# Side-chain replacements in a minibinder against a Comamonas four helix bundle protein

The target is a four helix bundle protein from Comamonas.

Target sequence: MALTTDLDIYKQASGLLSLAIDVQAQIPRAFRASMGCRIADECVELLVLIGRANAARTGPARAAHIDALLERLEVARFLLRAAHDHKQRLISTSLWTRSIAISDSISKQAHGWLKSARQRP

Starting minibinder: EEEEELEFLLRNFKRQVRRFLKAYQILKKAFPENPEELREVWKKLFKKLAKTFASKLDDDDEVAKKVKKLFKKFEKEFFKKIDQ

Computed backbone of the complex, before any changes:
């Protein structure tokens, strides 16, 4: 059973993956393996976890996937902030600011989804 | 130096192709209600990925031209797999 917010969170996470591809384009060669590819990997994992949470058959199983989603989201946020705050400024403030807006939306929806999932047996 | 960059791009593109396909297959099962919308989103994401990797290749370098052709081949294979 999918909630309307589940569809929106998928769309936002797809947008974050699209942005992670833009990040790969900006990041200098020296940091592509350590930062660029890793940020993209985390964003792909967010989508996988959203899919698993949507397909989960019980509230506790769904909650577990959403908890993992929130954890991976924080890793992605950390990597994006680190790329922006790096002394060489690996990504533009524009890209970083856009990532904050998207990740905040994902976080708010995930917390609401988690609360709903915990209310179901 | 240039060969290391081409090897890095090829290896990472192949790896990301695999990850995109795996994610798509999981999501296809997770969101069965609207498979055409899912497919179009993933086609658009993959086109963007392929364009980004291709944009880093020197059009005048013969090895880079071969790598660009491989990227196009992988793109066609990805589209065939998600169209099934």
């Amino acid at each position: 059973m999918a909630l309307t917010t589940d569809l929106d969170i998928y769309k936002q996470a797809s947008g974050l993956l699209s942005l992670a591809i833009d990040v790969q384009a900006q990041i200098p060669r020296a940091f592509r393996a350590s930062m660029g590819c890793r940020i993209a990997d985390e964003c792909v994992e967010l989508l996988v976890l959203i899919g698993r949470a949507n397909a989960a058959r019980t509230g506790p199983a769904r909650a577990a996937h959403i908890d993992a989603l929130l954890e991976r989201l924080e890793v992605a946020r950390f990597l994006l902030r680190a790329a922006h705050d790096h002394k060489q400024r690996l990504i533009s403030t524009s890209l970083w600011t856009r990532s904050i807006a998207i990740s905040d939306s994902i976080s708010k929806q995930a917390h609401g989804w988690l609360k709903s999932a915990r209310q179901r047996p | 130096e240039e060969e290391e960059e081409l090897e890095f791009l090829l290896r990472n593109f192949k790896r990301q192709v695999r990850r995109f396909l795996k994610a798509y297959q999981i999501l296809k099962k997770a969101f069965p209600e609207n498979p055409e919308e899912l497919r179009e989103v993933w086609k658009k994401l993959f086109k963007k990925l392929a364009k980004t990797f291709a944009s880093k290749l020197d059009d005048d370098d013969e090895v880079a031209k071969k790598v660009k052709k491989l990227f196009k081949k992988f793109e066609k294979e990805f589209f065939k797999k998600i169209d099934q």

Every structure and binding outcome here comes from computation rather than experiment.

## Candidate 1: R19N + I26A + A30V

Against the target, R19N + I26A + A30V is predicted to be unfavorable. All three replacements lie in binder helix 1. N19 keeps only a hydrogen bond to target D41, where arginine also offers packing and a salt bridge. A26 merely grazes target V48. V30 rests on target A55, giving up alanine's contact with target G51 and backbone hydrogen bond to N54. Any of these losses could matter. The starting design remains the parent, on which the next candidate is built.

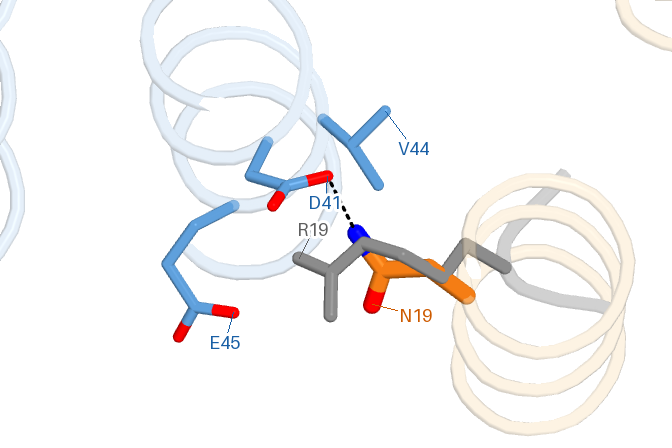
R19N near target D41, V44 and E45, with the old side chain gray, the new one orange and target residues blue. Only one of the repeated predictions is pictured each time, with dashes for its possible hydrogen bonds; the text counts only contacts that most of the models share.

## Candidate 2: E4A + K48Y + K56Q

Summary for E4A + K48Y + K56Q: a large predicted setback. In binder helix 2, K48 hydrogen-bonds to the backbone and side chain of target S18, lies against I21 and forms a salt bridge with D22. Tyrosine still reaches I21 and D22 but loses the S18 bonds and the charge pairing, a plausible cost. Its share is uncertain, because K56Q also trades packing and a like-charge approach to target R32 for a hydrogen bond. Binder position 4 has no lasting contact either way. The parent stays.

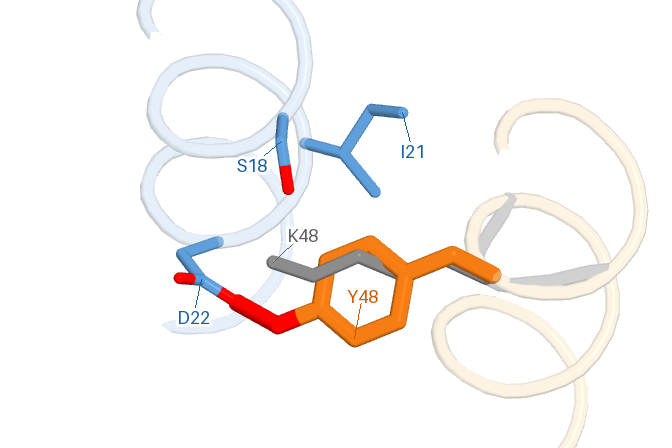
K48Y with target S18, I21 and D22.

## Candidate 3: A30G

Once A30G is in the sequence, predicted affinity is higher. Glycine, at the end of binder helix 1, keeps the backbone hydrogen bond to target N54 and gives up contact with target G51, which binder I26 now touches. Binder K22 also comes near the like-charged target R52. Removing the methyl group may let the helices settle closer, which would fit the loss of the N54 bond with the bulkier valine. This candidate becomes the parent.

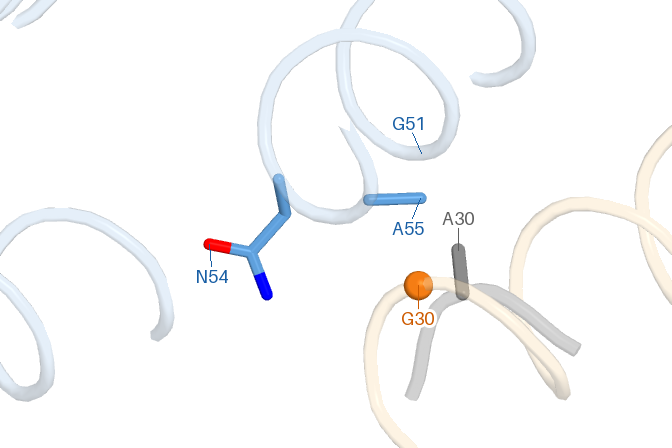
A30G with target G51, N54 and A55.

## Candidate 4: R19A + F20Y + T52V

The outcome of R19A + F20Y + T52V is a predicted gain in binding to the target. Binder A19 drops all of arginine's contacts with target D41 and only brushes V44, so that salt bridge appears dispensable here. Y20 keeps phenylalanine's contacts with target L17 and V44, though not I21. In helix 2, V52 meets target I21, Q24 and A25 just as threonine does, but a methyl in place of the hydroxyl may suit this largely nonpolar patch. The effects are not separated, and all three replacements carry forward.

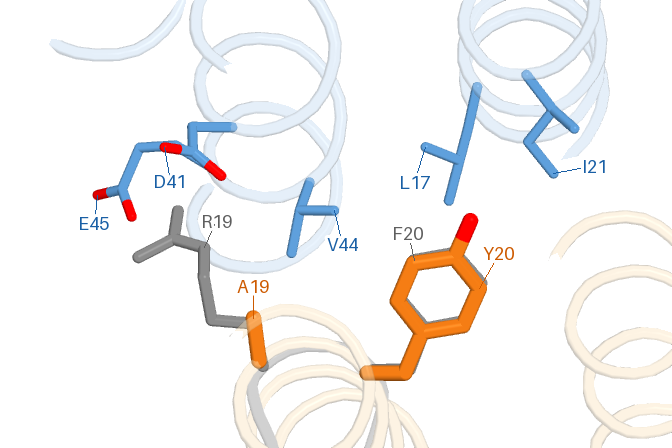
F20Y and R19A with target L17, I21, D41, V44 and E45.

## Candidate 5: Q16L + K22F + A23G

Expected effect on affinity, Q16L + K22F + A23G: strongly detrimental. Binder L16 cannot make glutamine's hydrogen bond to target Q24 and only skims A40. F22 removes a positive charge near target R52 but finds little to rest on, and G23 loses alanine's faint contact with target V44 and V48. The missing hydrogen bond may contribute, as may a flexible glycine within helix 1. None of the three is kept.

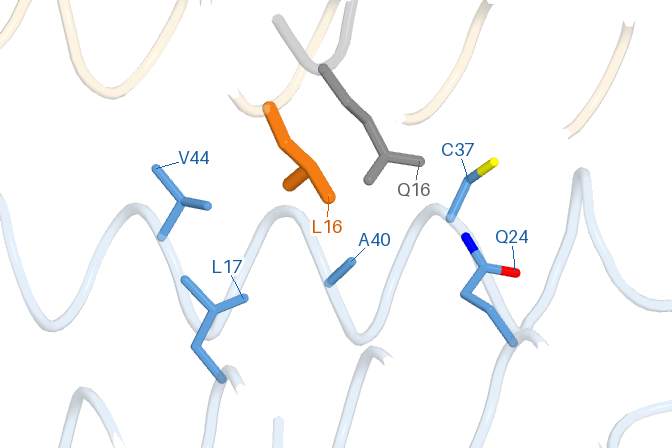
Q16L with target L17, Q24, C37, A40 and V44.

## Candidate 6: I26A

Against the target, I26A has no appreciable predicted effect. The binder's isoleucine spans target V48, G51 and R52, while alanine touches only V48. Binder K22 now also leans on V48, binder F31 shifts from target Y10 to L3 and T4, and binder L45 leaves target L17. The new contacts may offset the lost ones. The parent is unchanged.

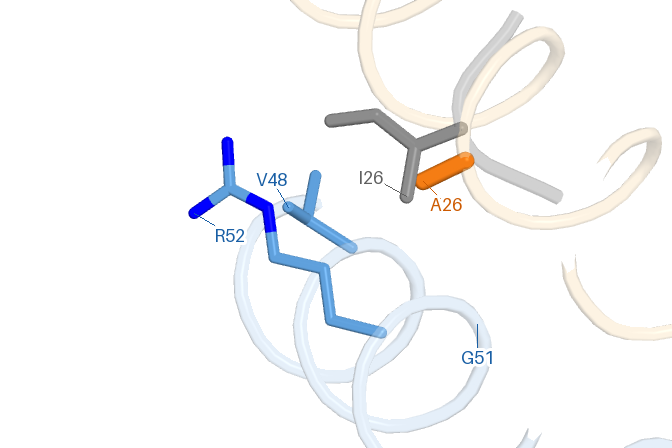
I26A with target V48, G51 and R52.

## Candidate 7: N12D

Summary for N12D: a neutral change in predicted binding. At this helix 1 position, asparagine and aspartate both sit against target C37. They have nearly the same shape, and the added charge finds no partner. The parent keeps N12.

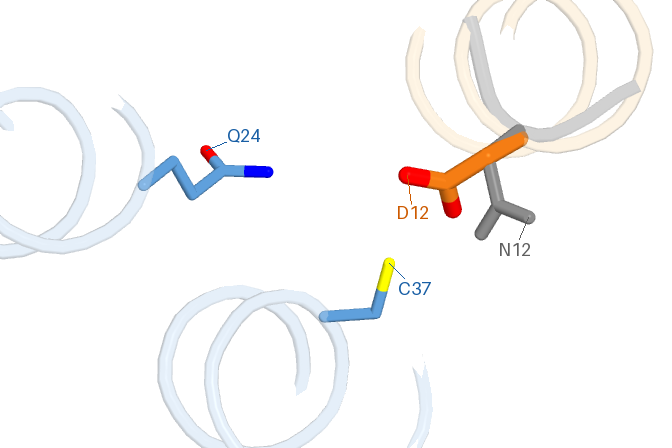
N12D with target Q24 and C37.

## Candidate 8: E2R + Y20I + K48L

Once E2R + Y20I + K48L is in the sequence, expected affinity is far lower. The binder cannot be placed reliably on the target, so only the parent's contacts offer clues. E2R reverses a charge that pairs with target R29. Y20I removes the ring lying on target L17 and V44. K48L removes the amino group that engages target S18 and D22. Any or all could be responsible, and the parent stays.

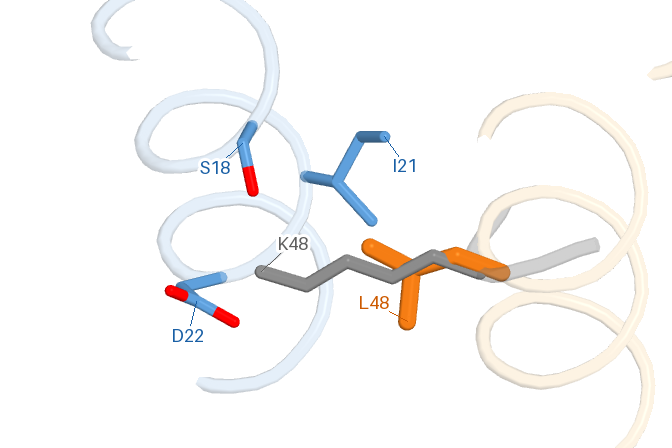
K48L, laid onto the parent's pose, with target S18, I21 and D22.

## Candidate 9: Y20F + W42Y + L45T

The outcome of Y20F + W42Y + L45T is a large loss of predicted binding. Binder F20 retains the contacts with target L17 and V44, which points suspicion toward helix 2. There W42 covers target L17 and L47, whereas the smaller Y42 hardly reaches S14 and L47. T45 keeps leucine's contact with target L17 but not S18. A salt bridge appears between binder E37 and target K11, and the one between binder E2 and target R29 disappears. Thinner hydrophobic packing is a likely cause, though not isolated. The candidate is dropped.

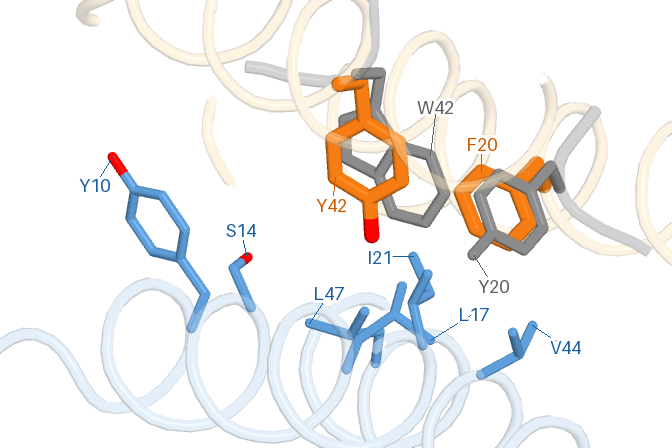
Y20F and W42Y with target Y10, S14, L17, I21, V44 and L47.

## Candidate 10: V52T

Predicted effect on affinity, V52T: strongly detrimental. Restoring threonine keeps contact with target Q24 and A25 but here loses I21. Farther away, binder E1 and E2 release target R29, and binder W42 leaves target L17. The two side chains are similar in size, so polarity is the likely difference: a partly buried hydroxyl is costly without a hydrogen-bond partner. This lone reversal suggests that valine contributes to the gain in candidate 4. V52 stays.

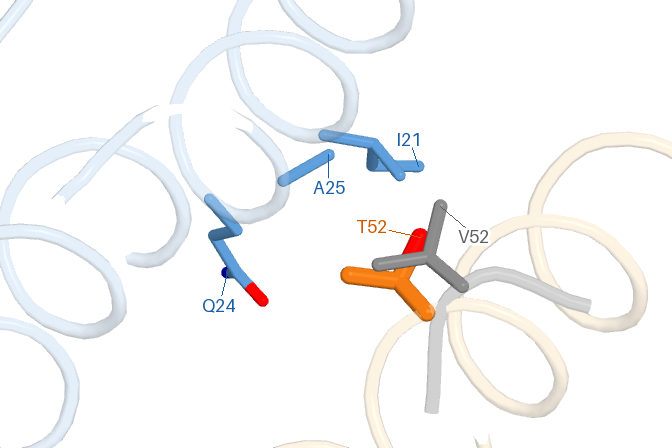
V52T with target I21, Q24 and A25.

## Candidate 11: E1Y + F31Y + K48Q

Against the target, E1Y + F31Y + K48Q is computed to be highly unfavorable. Binder position 1 loses its backbone hydrogen bond to target R29, and the salt bridges from binder E2 to target R29 and binder E5 to target R32 also go. In the loop after helix 1, Y31 still lies on target Y10, I50 and N54, and now hydrogen-bonds to the backbone of D6. Q48 preserves the bonds to target S18 but offers D22 a hydrogen bond instead of a salt bridge. Lost charge pairing may explain the drop, although binder W42 also slips off target L17. The parent is retained.

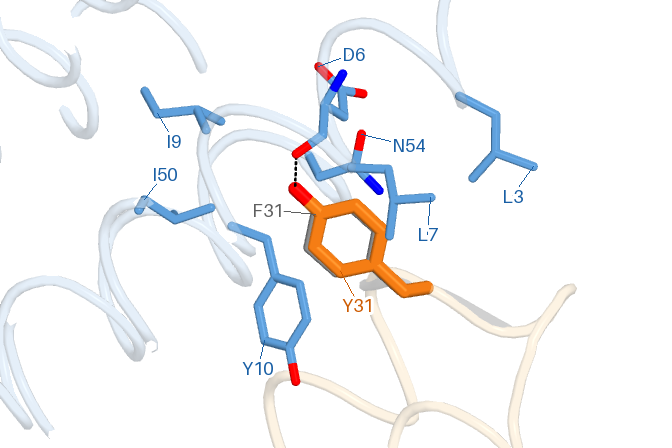
F31Y with target residues including D6, Y10, I50 and N54.

## Candidate 12: E1M + I26A + V63E

Summary for E1M + I26A + V63E: a predicted improvement. Binder M1 loses the backbone hydrogen bond to target R29, and position 63 in helix 3 has no persistent target contact before or after. A26 again touches only target V48, joined by binder K22. Binder K56 moves away from target R32, possibly easing repulsion. With I26A neutral alone, the contacts do not clearly explain the gain. All three replacements enter the new parent.

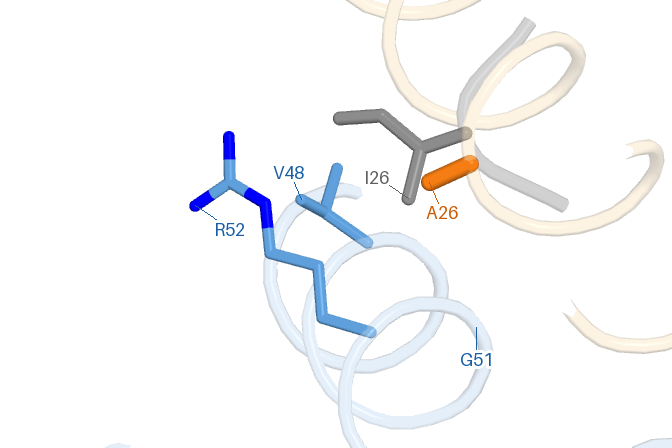
I26A beside target V48, G51 and R52.

## Candidate 13: N12R + R15S + D83M

Once N12R + R15S + D83M is in the sequence, modelled affinity is essentially unchanged. Binder S15 loses the salt bridge to target D41, but R12, a helical turn away, makes its own while still touching target C37. One arginine may stand in for the other. Binder F8 loses target A33, and position 83 in helix 3 stays out of the interface. The parent holds.

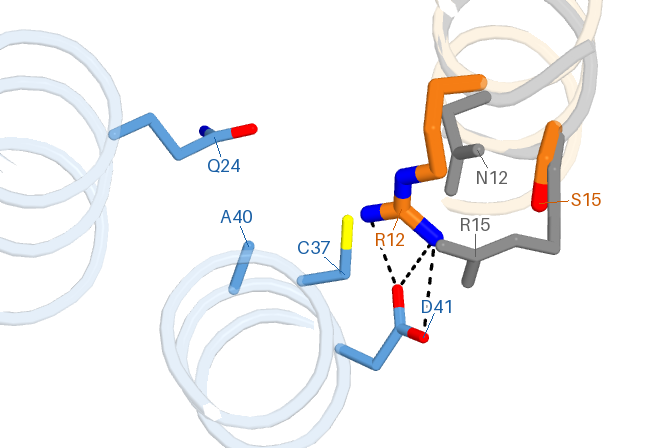
N12R and R15S with target Q24, C37, A40 and D41.

## Candidate 14: R11A

The outcome of R11A is no real change in predicted binding. Although this position lies in binder helix 1, neither side chain makes lasting contact with the target, so there seems little to lose. The parent keeps R11.

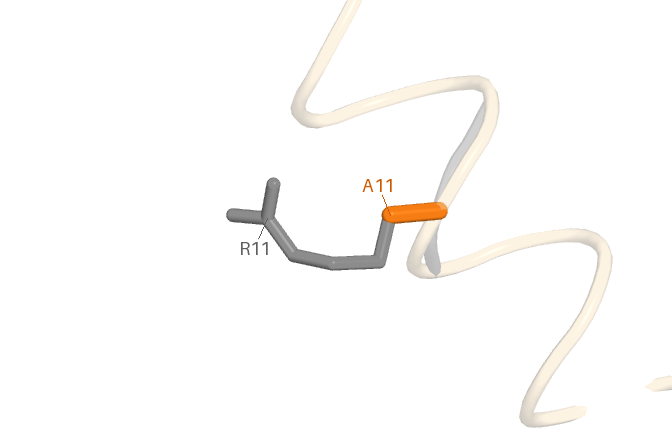
R11A, with no target residue close enough to be drawn.

## Candidate 15: F8D + R15K + E37N

Effect on affinity, F8D + R15K + E37N: essentially none expected. Binder D8 abandons the ring's contacts with target R32, A33 and C37, K15 preserves the salt bridge to target D41, and position 37 in helix 2 remains unengaged. Binder Q16 switches its hydrogen bond from target Q24 to D41, and binder K56 returns to target R32. The F8 ring appears dispensable, at least in this combination. The replacements are not carried forward.

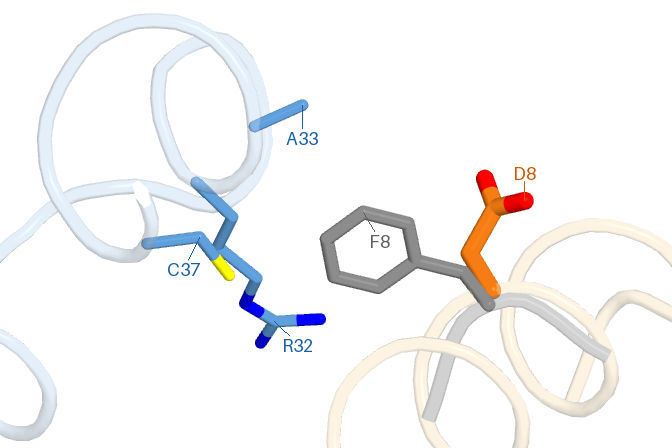
F8D with target R32, A33 and C37.

## Candidate 16: N12R

Against the target, N12R is predicted to have no real effect. Arginine keeps the contact with target C37 and adds a salt bridge to D41, while binder F8 loses target A33. Binder R15 already pairs with D41, so a second partner may add little. The parent keeps N12.

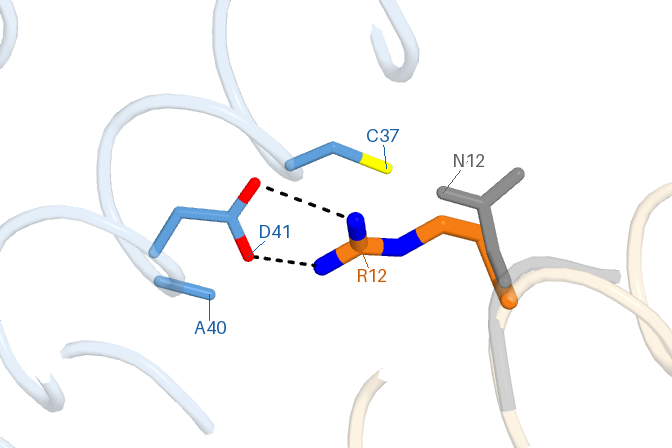
N12R with target C37, A40 and D41.

## Candidate 17: D60N

Summary for D60N: a neutral change by prediction. In the loop between binder helices 2 and 3, neither residue engages the target consistently, which probably explains why removing the charge matters so little. The parent is unchanged.

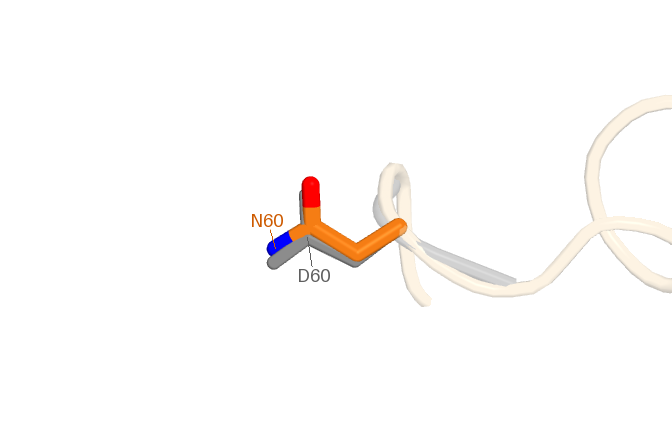
D60N, with no target residue near enough to show.

## The resulting design

The overall best is candidate 12, which carries E1M + R19A + F20Y + I26A + A30G + T52V + V63E and is predicted to bind far better than the starting design.

Final sequence: MEEEELEFLLRNFKRQVRAYLKAYQALKKGFPENPEELREVWKKLFKKLAKVFASKLDDDDEEAKKVKKLFKKFEKEFFKKIDQ

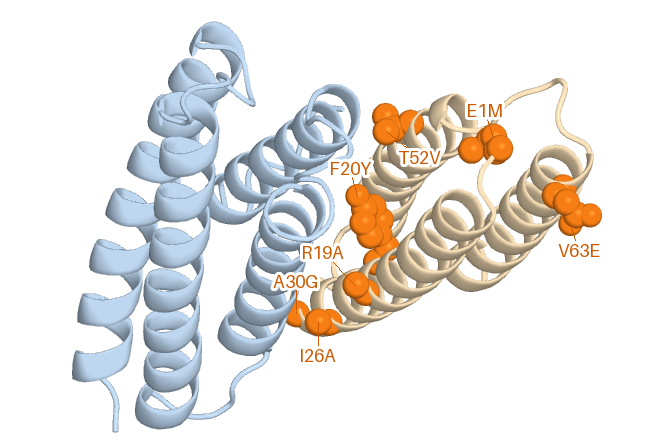
The whole final complex, with the target pale blue, the binder pale orange and side chains that differ from the start as orange spheres.

## What this target wants from a binder

The clearest preferences come from single replacements. The predictions favor glycine over alanine at binder position 30, where the backbone bonds to target N54, and nonpolar valine over threonine at position 52, against target I21 and A25.

The favored designs also cover target Y10, L17, V44 and L47 with large hydrophobic or aromatic side chains, including binder Y20, L27, F31 and W42. Around these, binder K48 engages target S18 and D22, binder Q16 supplies a hydrogen bond, binder E2 and E5 face the basic patch of target R29 and R32, and a basic residue at binder position 12 or 15 pairs with target D41. Support here rests on contacts and combined replacements, so it is less direct. Every candidate that replaces K48 fares far worse, for example, but none changes it alone.

The predictions tolerate alanine at binder positions 11, 19 and 26 and either charge at position 12, and they do not reward an extra salt bridge to target D41. They argue against a hydroxyl at binder position 52 and, more tentatively, against bulk at 30, a smaller ring at 42, a nonpolar side chain at 16 and loss of the positive charge at 48.